What makes a binder suit the Bys1 family protein from Hypocreales?

The target is the Bys1 family protein from Hypocreales, possibly one domain of it: MFNKTSILAVGAALVNLASAIGHAKITNSCAFNVTAWSVGSNTAGPYLLTADGGTYDEVLTKDPTTGGRSLKITLEEDGLYNGKAQTNYAYTLDGDKVWYDLSNVFGDPFKGHKLVVASDNPACPSIVLDDGVPTGKNHVKTCESNSSVTLTLCAK

The starting binder, a minibinder of 91 residues, is: MVTVKLDLLANEAVEFEVDGIIFAIQPDSIPNMVNVRVKDSKEPIAPEAVTVLLAEGEEFELAGKKLKIKKVTIEKSEDSKIATIEIEELK

Folding the sequences together gives this model.
Amino acid sequence: MFNKTSILAVGAALVNLASAIGHAKITNSCAFNVTAWSVGSNTAGPYLLTADGGTYDEVLTKDPTTGGRSLKITLEEDGLYNGKAQTNYAYTLDGDKVWYDLSNVFGDPFKGHKLVVASDNPACPSIVLDDGVPTGKNHVKTCESNSSVTLTLCAK
Amino acid sequence: MVTVKLDLLANEAVEFEVDGIIFAIQPDSIPNMVNVRVKDSKEPIAPEAVTVLLAEGEEFELAGKKLKIKKVTIEKSEDSKIATIEIEELK
């Protein structure tokens, strides 16, 4: 006869470990579809983020080569491989901290649209690009790695 | 051999040329990566863009050209991090 009490104790310990890691998320609030990839030592995707609420979600991962991942977003379905303009939402996971950043490469695909990186954790600083174009050089933010941090495309 | 100076903290691309083909290189949000694309090509050859580890010895291919990062020298100041990158074409 197996002991039911021992199973419950194990379950409690596993729940605590799972709650210690946050997520990197994208919400597409634009009126048009976009395509995303998760890039690090490998490339995952393409992921279609449909207009008016399409989402992407991954658990924060310490990539073996880069320490984090770049979530690359293009307007074009195969834009990553065709040299199209990208918005890159990148993070690096280091111990109990996540470092996150927002940049554009090869142009500004969301020019004229607001981009916001924010967390449900109020201690996490936001990144706000009112016109979808990064300015300045000091834009990396950091927070506890148990926080989830979401990029909203075409934020209000 | 081509030498490119890239501010790793900036959001701007720098152009370079190999065999009449114009490429653009730009820092990635991941600190040890750069993005390279074909800026001008009459006959596009896929892939036209790649994300590359910014490290000596790293090889990549674009527009039918095999390229290698031969040397990286980084000069750091309070508000800039300038990489001088030597890129060579492999035969």
């Amino acid at each position: 006869m197996f002991n039911k009490t021992s199973i419950l104790a194990v379950g409690a310990a596993l729940v605590n470990l799972a709650s210690a890691i946050g997520h990197a998320k994208i919400t597409n609030s634009c009126a048009f579809n976009v395509t995303a990839w998760s890039v690090g030592s490998n490339t995952a995707g393409p992921y279609l983020l449909t207009a008016d609420g399409g989402t992407y979600d991954e658990v924060l991962t310490k990539d073996p080569t880069t320490g984090g991942r770049s979530l690359k977003i293009t307007l074009e379905e195969d834009g990553l491989y065709n040299g199209k303009a990208q918005t890159n939402y990148a993070y690096t996971l280091d111990g109990d901290k996540v470092w996150y950043d927002l940049s554009n490469v090869f142009g500004d695909p969301f020019k004229g649209h607001k981009l916001v990186v924010a967390s449900d954790n109020p201690a996490c600083p936001s990144i706000v690009l009112d016109d979808g174009v990064p300015t300045g050089k000091n834009h990396v933010k950091t927070c506890e790695s148990n926080s989830s941090v979401t990029l909203t495309l075409c934020a209000k | 051999m081509v030498t490119v100076k890239l501010d790793l903290l900036a959001n701007e691309a720098v152009e370079f040329e190999v065999d009449g083909i114009i490429f653009a290189i730009q820092p990635d949000s991941i600190p040890n990566m750069v993005n390279v694309r074909v800026k001008d090509s009459k006959e596009p050859i896929a892939p036209e863009a790649v994300t590359v580890l910014l490290a000596e010895g790293e090889e990549f291919e674009l527009a039918g050209k095999k390229l290698k990062i031969k040397k990286v020298t980084i000069e750091k100041s309070e508000d800039s991090k300038i990489a001088t990158i030597e890129i060579e074409e492999l035969k």

Every structure here, and every change in binding, comes from a computer model's scoring of predicted interfaces; none of it is measured.

Begin with the binder's R37, on its fourth strand. What happens if this long, positively charged side chain is exchanged for another one, through the mutation R37K? The comparison is with the parent, meaning the best design so far, which here is the starting binder.

Result: R37K is a large predicted gain, and the variant becomes the parent. In the old design, the R37 side chain hydrogen-bonds to the backbone of the target's G83 and packs against G83 and F106. K37 keeps the packing but not the hydrogen bond. Elsewhere, the binder's N11 gains a hydrogen bond to the backbone of target N104, and binder S29 gains one to target D101. Lysine keeps the positive charge, which may be why the swap is tolerated, but the contacts at this position don't account for so large a gain.

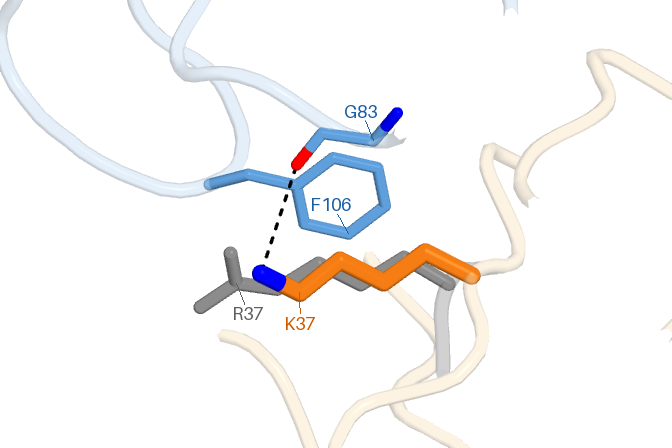
R37K, with the old side chain in gray, the new one in orange and the target's G83 and F106 in blue. Each close-up shows one of several predicted models, with close polar atoms joined by dashes; only those that persist from model to model count as bonds in the text.

Next, consider L9, in a loop of the binder. Does it matter whether a residue here is greasy or acidic? The mutation is L9D.

Result: the variant is more likely to bind, by the model, and it replaces the parent. Neither L9 nor D9 makes a steady contact with the target. Around them, binder E48 loses its backbone pairing with target Y81 and its packing on target N82, while binder P47 now packs on N82. A plausible reason for the gain is that a charged side chain is more at ease than a greasy one where no partner covers it.

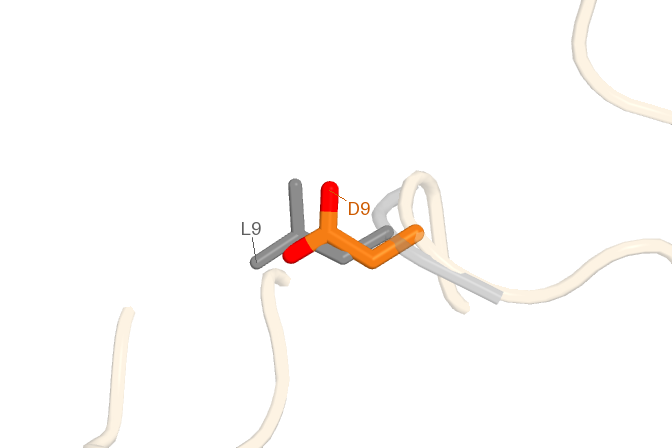
L9D, where no target residue is close enough to be drawn.

Now take another loop residue, E43. If a side chain has no steady partner on the target, can it be shortened and stripped of its charge? The mutation is E43S.

Result: this one ranks lower, so the parent stays as it was. Position 43 has no steady target contact before or after. The shifts lie elsewhere: binder E48 regains its backbone pairing with target Y81 and its packing on N82, while binder P47 lets go of N82. Those changes don't explain a loss, and the cause remains open.

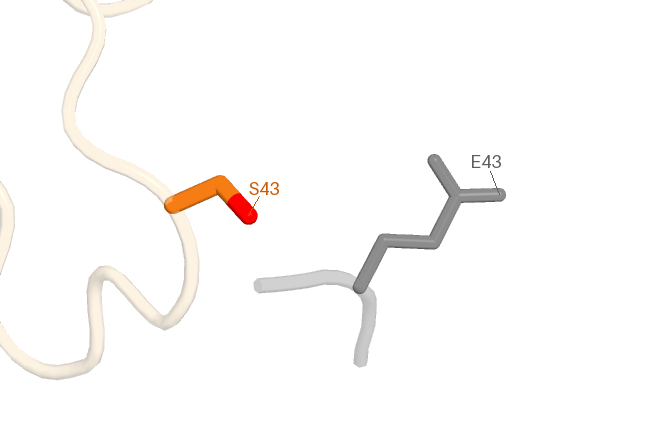
E43S, with the old binder laid onto the new pose and no target residue close enough to be drawn.

Move to the fifth strand of the binder, where T51 lies against the target's V39 and K72. What if its hydroxyl group gives way to a methyl group, through the mutation T51V?

Result: T51V is expected to be a stronger binder, and it is carried forward as the parent. Both T51 and V51 pack on target V39 and K72, so the partners stay the same while the side chain becomes greasier at nearly the same size. That probably suits the neighboring V39. The gain comes despite two losses elsewhere: binder S29 drops its hydrogen bond to target S103, and binder I30 no longer packs on target T66.

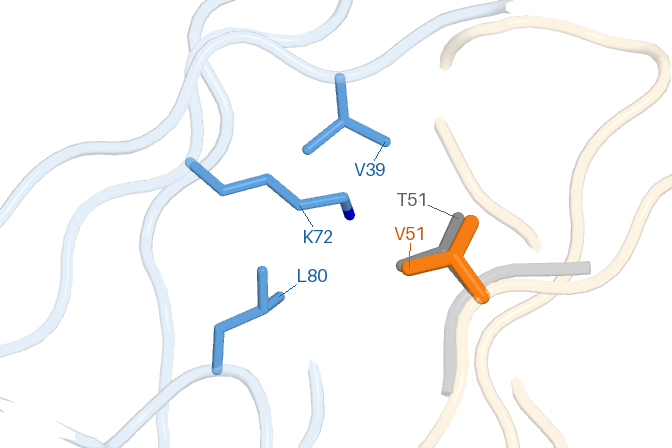
T51V, beside the target's V39, K72 and L80.

S29 sits in a binder loop facing the target. Would a longer, negatively charged side chain find something to hold there? The mutation is S29E.

Result: S29E is predicted to weaken binding greatly, and the parent is kept. S29 touches target A90, D101 and S103 only lightly. With E29, the model can't settle on a reliable placement, so no new contacts can be read with any trust. One likely reason is charge: glutamate and the nearby target D101 are both negative and should repel each other.

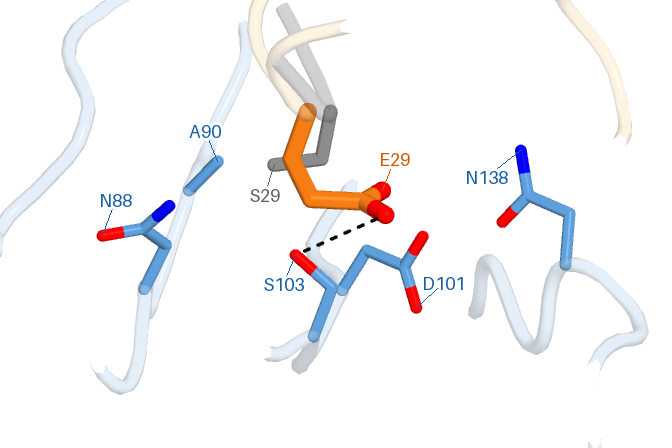
S29E, near the target's N88, A90, D101, S103 and N138.

Stay at the same position and go the other way. What if S29 loses its hydroxyl group and nothing is added, as in S29A?

Result: the model sees practically no difference, and the parent remains in place. A29 keeps the same light touch on target A90, D101 and S103. The hydroxyl therefore seems to contribute little here. Taken with S29E, this suggests that position 29 accepts a small, uncharged residue, whether or not it is polar.

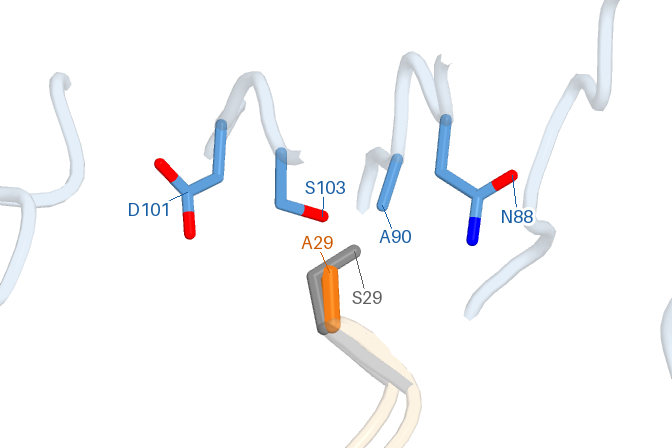
S29A, near the target's N88, A90, D101 and S103.

L53, on the fifth strand, packs on the target's T65. Can a larger, aromatic side chain make more of this spot? The mutation is L53F.

Result: predicted binding is essentially unchanged, and the parent isn't replaced. F53 does reach further, packing on target G40 and T66 as well as T65. Meanwhile binder I30 gains T66 but loses G68, and binder M33 loses T66. The new contacts may simply be offset by those given up nearby.

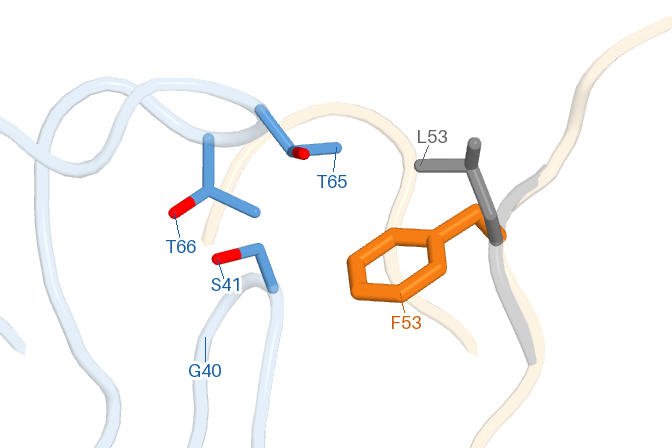
L53F, beside the target's G40, S41, T65 and T66.

E48, also on the fifth strand, lies at the edge of the target's Y81 and N82. What does reversing its charge do, through E48K?

Result: the variant ranks level with the parent, which stays. E48 only grazes Y81 and N82, whereas K48 packs on N82 and pairs with Y81 backbone to backbone. Binder Q26 also gains packing on target F106, and binder P47 shifts from N82 to Y81. More contact brings no predicted benefit here, and the sign of the charge at 48 appears to matter little.

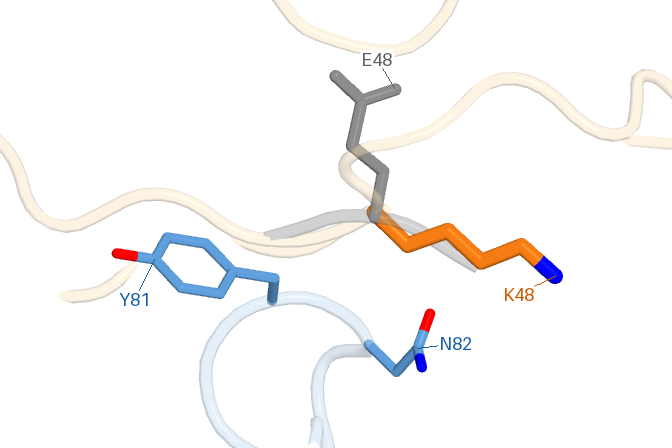
E48K, beside the target's Y81 and N82.

Q26, on the third strand, has a polar side chain that hydrogen-bonds to the backbone of the target's N104 and F106 and packs on V105. Could a greasy side chain of similar length do as well? The mutation is Q26M.

Result: Q26M is a large predicted loss, and the parent is retained. M26 packs on target V105 and F106, but both hydrogen bonds are gone, since methionine's side chain can't replace them. Other contacts move too: binder D28 loses its hydrogen bond to target N88, and I30 loses A90 but gains T66. The missing hydrogen bonds at 26 are the likeliest cause.

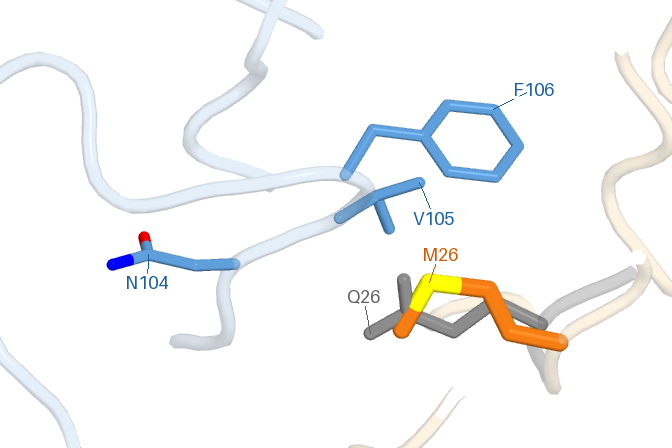
Q26M, beside the target's N104, V105 and F106.

Perhaps methionine is just the wrong greasy residue. Does a branched one, more at home on a strand, do better at the same position? The mutation is Q26I.

Result: again the variant is far less likely to bind, by the model, and the parent holds. I26 packs on target F106 alone, with the hydrogen bonds to N104 and F106 lost. Binder D28 again loses N88, and binder N35 loses its hydrogen bond to target K72. Two differently shaped greasy residues fail alike in the predictions, which supports the view that position 26 needs a side chain able to hydrogen-bond.

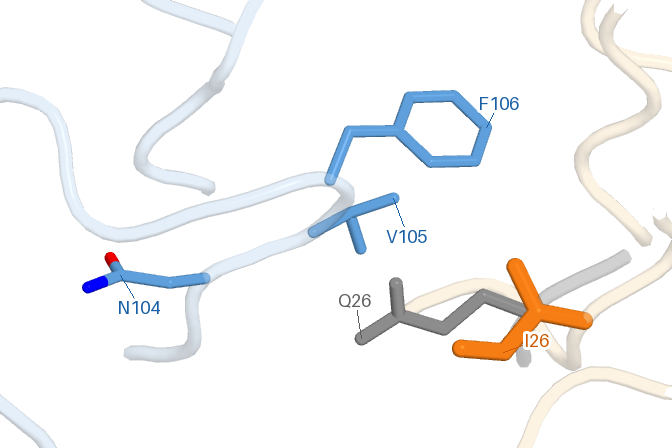
Q26I, beside the target's N104, V105 and F106.

P31 lies in the loop after I30 and has no steady contact with the target. What if the rigid proline becomes a greasy, branched residue, through P31I?

Result: P31I is predicted to strengthen binding, and it becomes the parent. I31 packs on target T66, G68 and R69, where proline had no steady partner. Its neighbor I30 leaves G68 and R69 and now packs on target Y91 and Y100, while binder D9 pairs with target N138 backbone to backbone. The likely benefit is added greasy contact, with the two isoleucines covering different parts of the target.

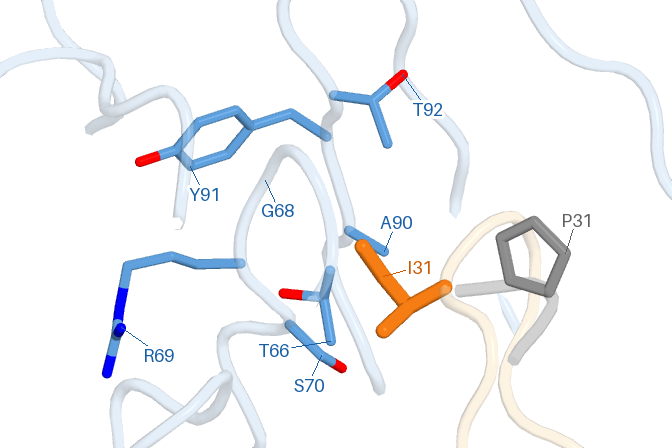
P31I, near the target's T66, G68, R69, S70, A90, Y91 and T92.

That puts I30 against the target's A90, Y91, Y100, D101 and V140. How much of its bulk is needed? The mutation I30A cuts it back.

Result: I30A is expected to be a weaker binder, so the parent stands. A30 still packs on A90, and its backbone hydrogen-bonds to target T92, but the contacts with Y91, Y100, D101 and V140 disappear. Binder S29 gains a hydrogen bond to target S103, and binder E48 regains contact with Y81 and N82, yet the prediction still falls. The lost greasy bulk is the simplest explanation.

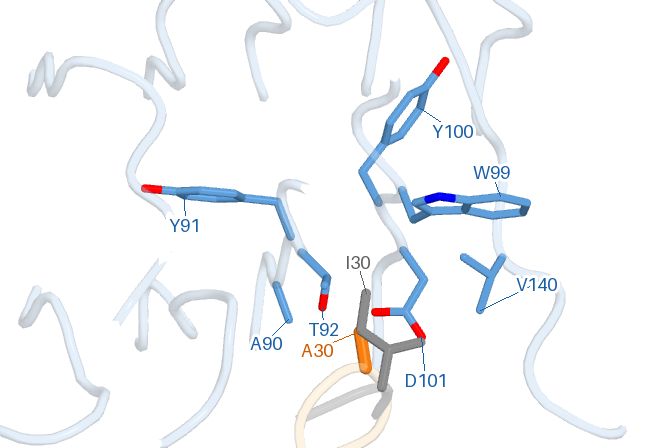
I30A, near the target's A90, Y91, T92, W99, Y100, D101 and V140.

N11, in a binder loop, lightly touches the target's S103, N104 and P134. Would a larger, aromatic, still polar residue gain a firmer hold? The mutation is N11H.

Result: there is no meaningful predicted change, and the parent continues. H11 moves to another partner, hydrogen-bonding to target N138 and packing on it. Binder Q26 also packs on F106. A clearer contact, then, doesn't ensure a better prediction, and the contacts don't show what cancels it.

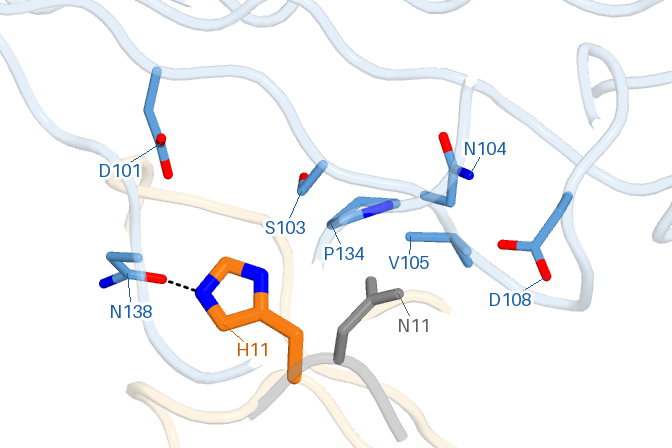
N11H, near the target's D101, S103, N104, V105, D108, P134 and N138.

A24, on the third strand, just brushes the target's F106. Does a slightly larger greasy residue help, as in A24V?

Result: A24V comes out about even, leaving the parent unchanged. V24 packs properly on F106, and binder E48 recovers its contacts with target Y81 and N82, while binder P47 loses N82. The small addition seems to be tolerated without being rewarded.

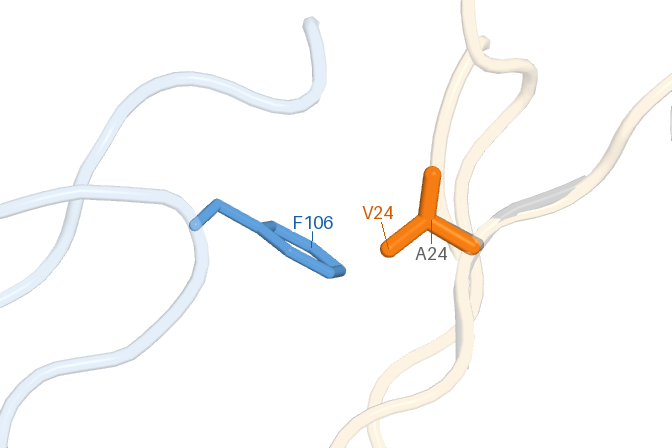
A24V, beside the target's F106.

A49, on the fifth strand, pairs with the target's Y81 backbone to backbone. Can this position carry a long, positively charged side chain, through A49R?

Result: the variant ranks lower, and the parent is kept. R49 has no steady target contact, and the pairing with Y81 is gone. Binder K37 gains a hydrogen bond to the backbone of target G83, and binder V50 packs on target L80, but neither makes up the difference. The large, charged side chain may disturb the close strand pairing that alanine allows.

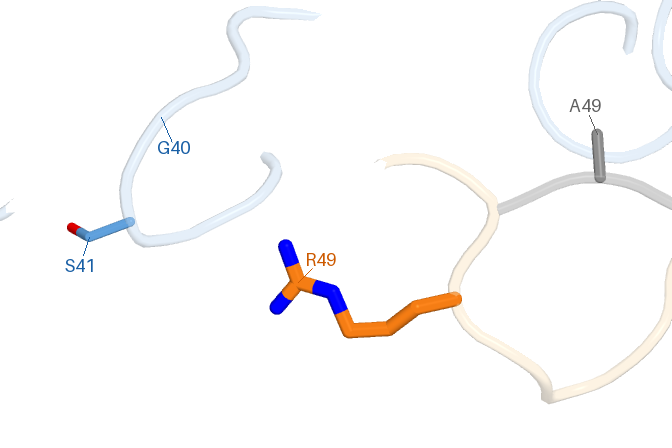
A49R, with the old binder laid onto the new pose, near the target's G40 and S41.

Finally, return to position 51, now V51, which packs on the target's K72. If greasy is good there, is larger and aromatic better? The mutation is V51F.

Result: V51F is a predicted loss, and the parent stays. F51 gives up K72 and packs on target V39, T43 and L80 instead. Binder I30 gains W99, and binder P47 moves from N82 to Y81. The extra bulk probably fits less well than valine, even though it touches more of the target.

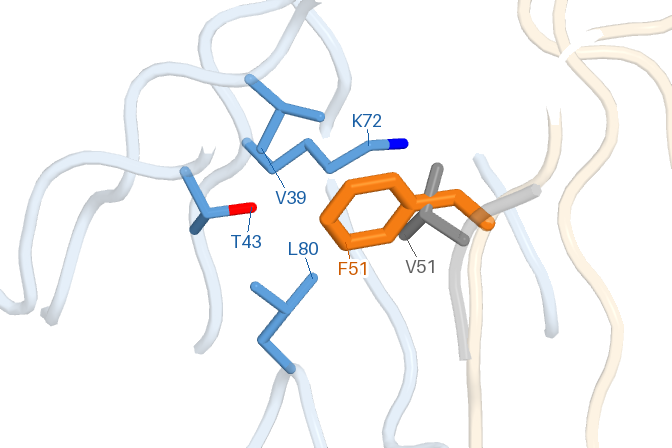
V51F, beside the target's V39, T43, K72 and L80.

The best design overall is therefore the parent that carries R37K, L9D, T51V and P31I. The model ranks it far above the starting binder: MVTVKLDLDANEAVEFEVDGIIFAIQPDSIINMVNVKVKDSKEPIAPEAVVVLLAEGEEFELAGKKLKIKKVTIEKSEDSKIATIEIEELK

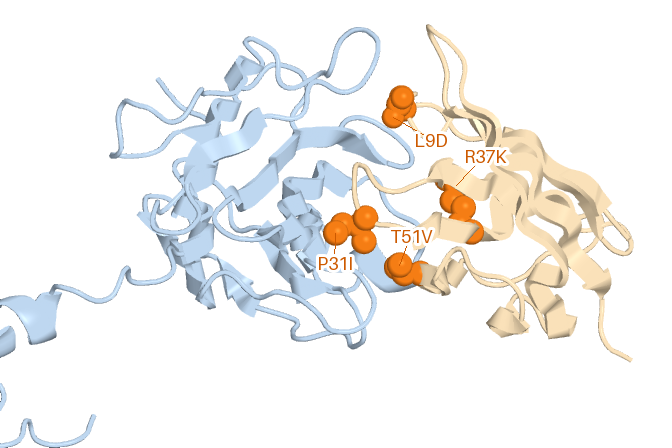
The whole final complex, with the target in pale blue, the binder in pale orange and the side chains that differ from the start as orange spheres.

What, then, does this target want from a binder? The predictions favor a polar side chain at position 26 that can hydrogen-bond to the backbone of target N104 and F106; greasy replacements do badly. They favor greasy bulk in the loop at 30 and 31, with I30 against A90, Y91, Y100 and V140, and I31 against T66, G68 and R69. At 51 they favor a compact greasy residue: valine ranks above both threonine and phenylalanine. At 49, a small residue that leaves the backbone pairing with Y81 intact is preferred to arginine.

Charge needs care. Position 29 accepts serine or alanine, but glutamate near target D101 is best avoided. Lysine is preferred to arginine at 37, and aspartate to leucine at 9, though the contacts don't fully explain either. In the final model, binder D7 and D28 also form salt bridges with target K137 and K72, which makes them sensible to keep, although neither was varied. E43 is better kept than changed to serine, for reasons that remain unclear. Positions 11, 24, 48 and 53 tolerate the single changes tried, and they show that adding contacts doesn't by itself improve the prediction.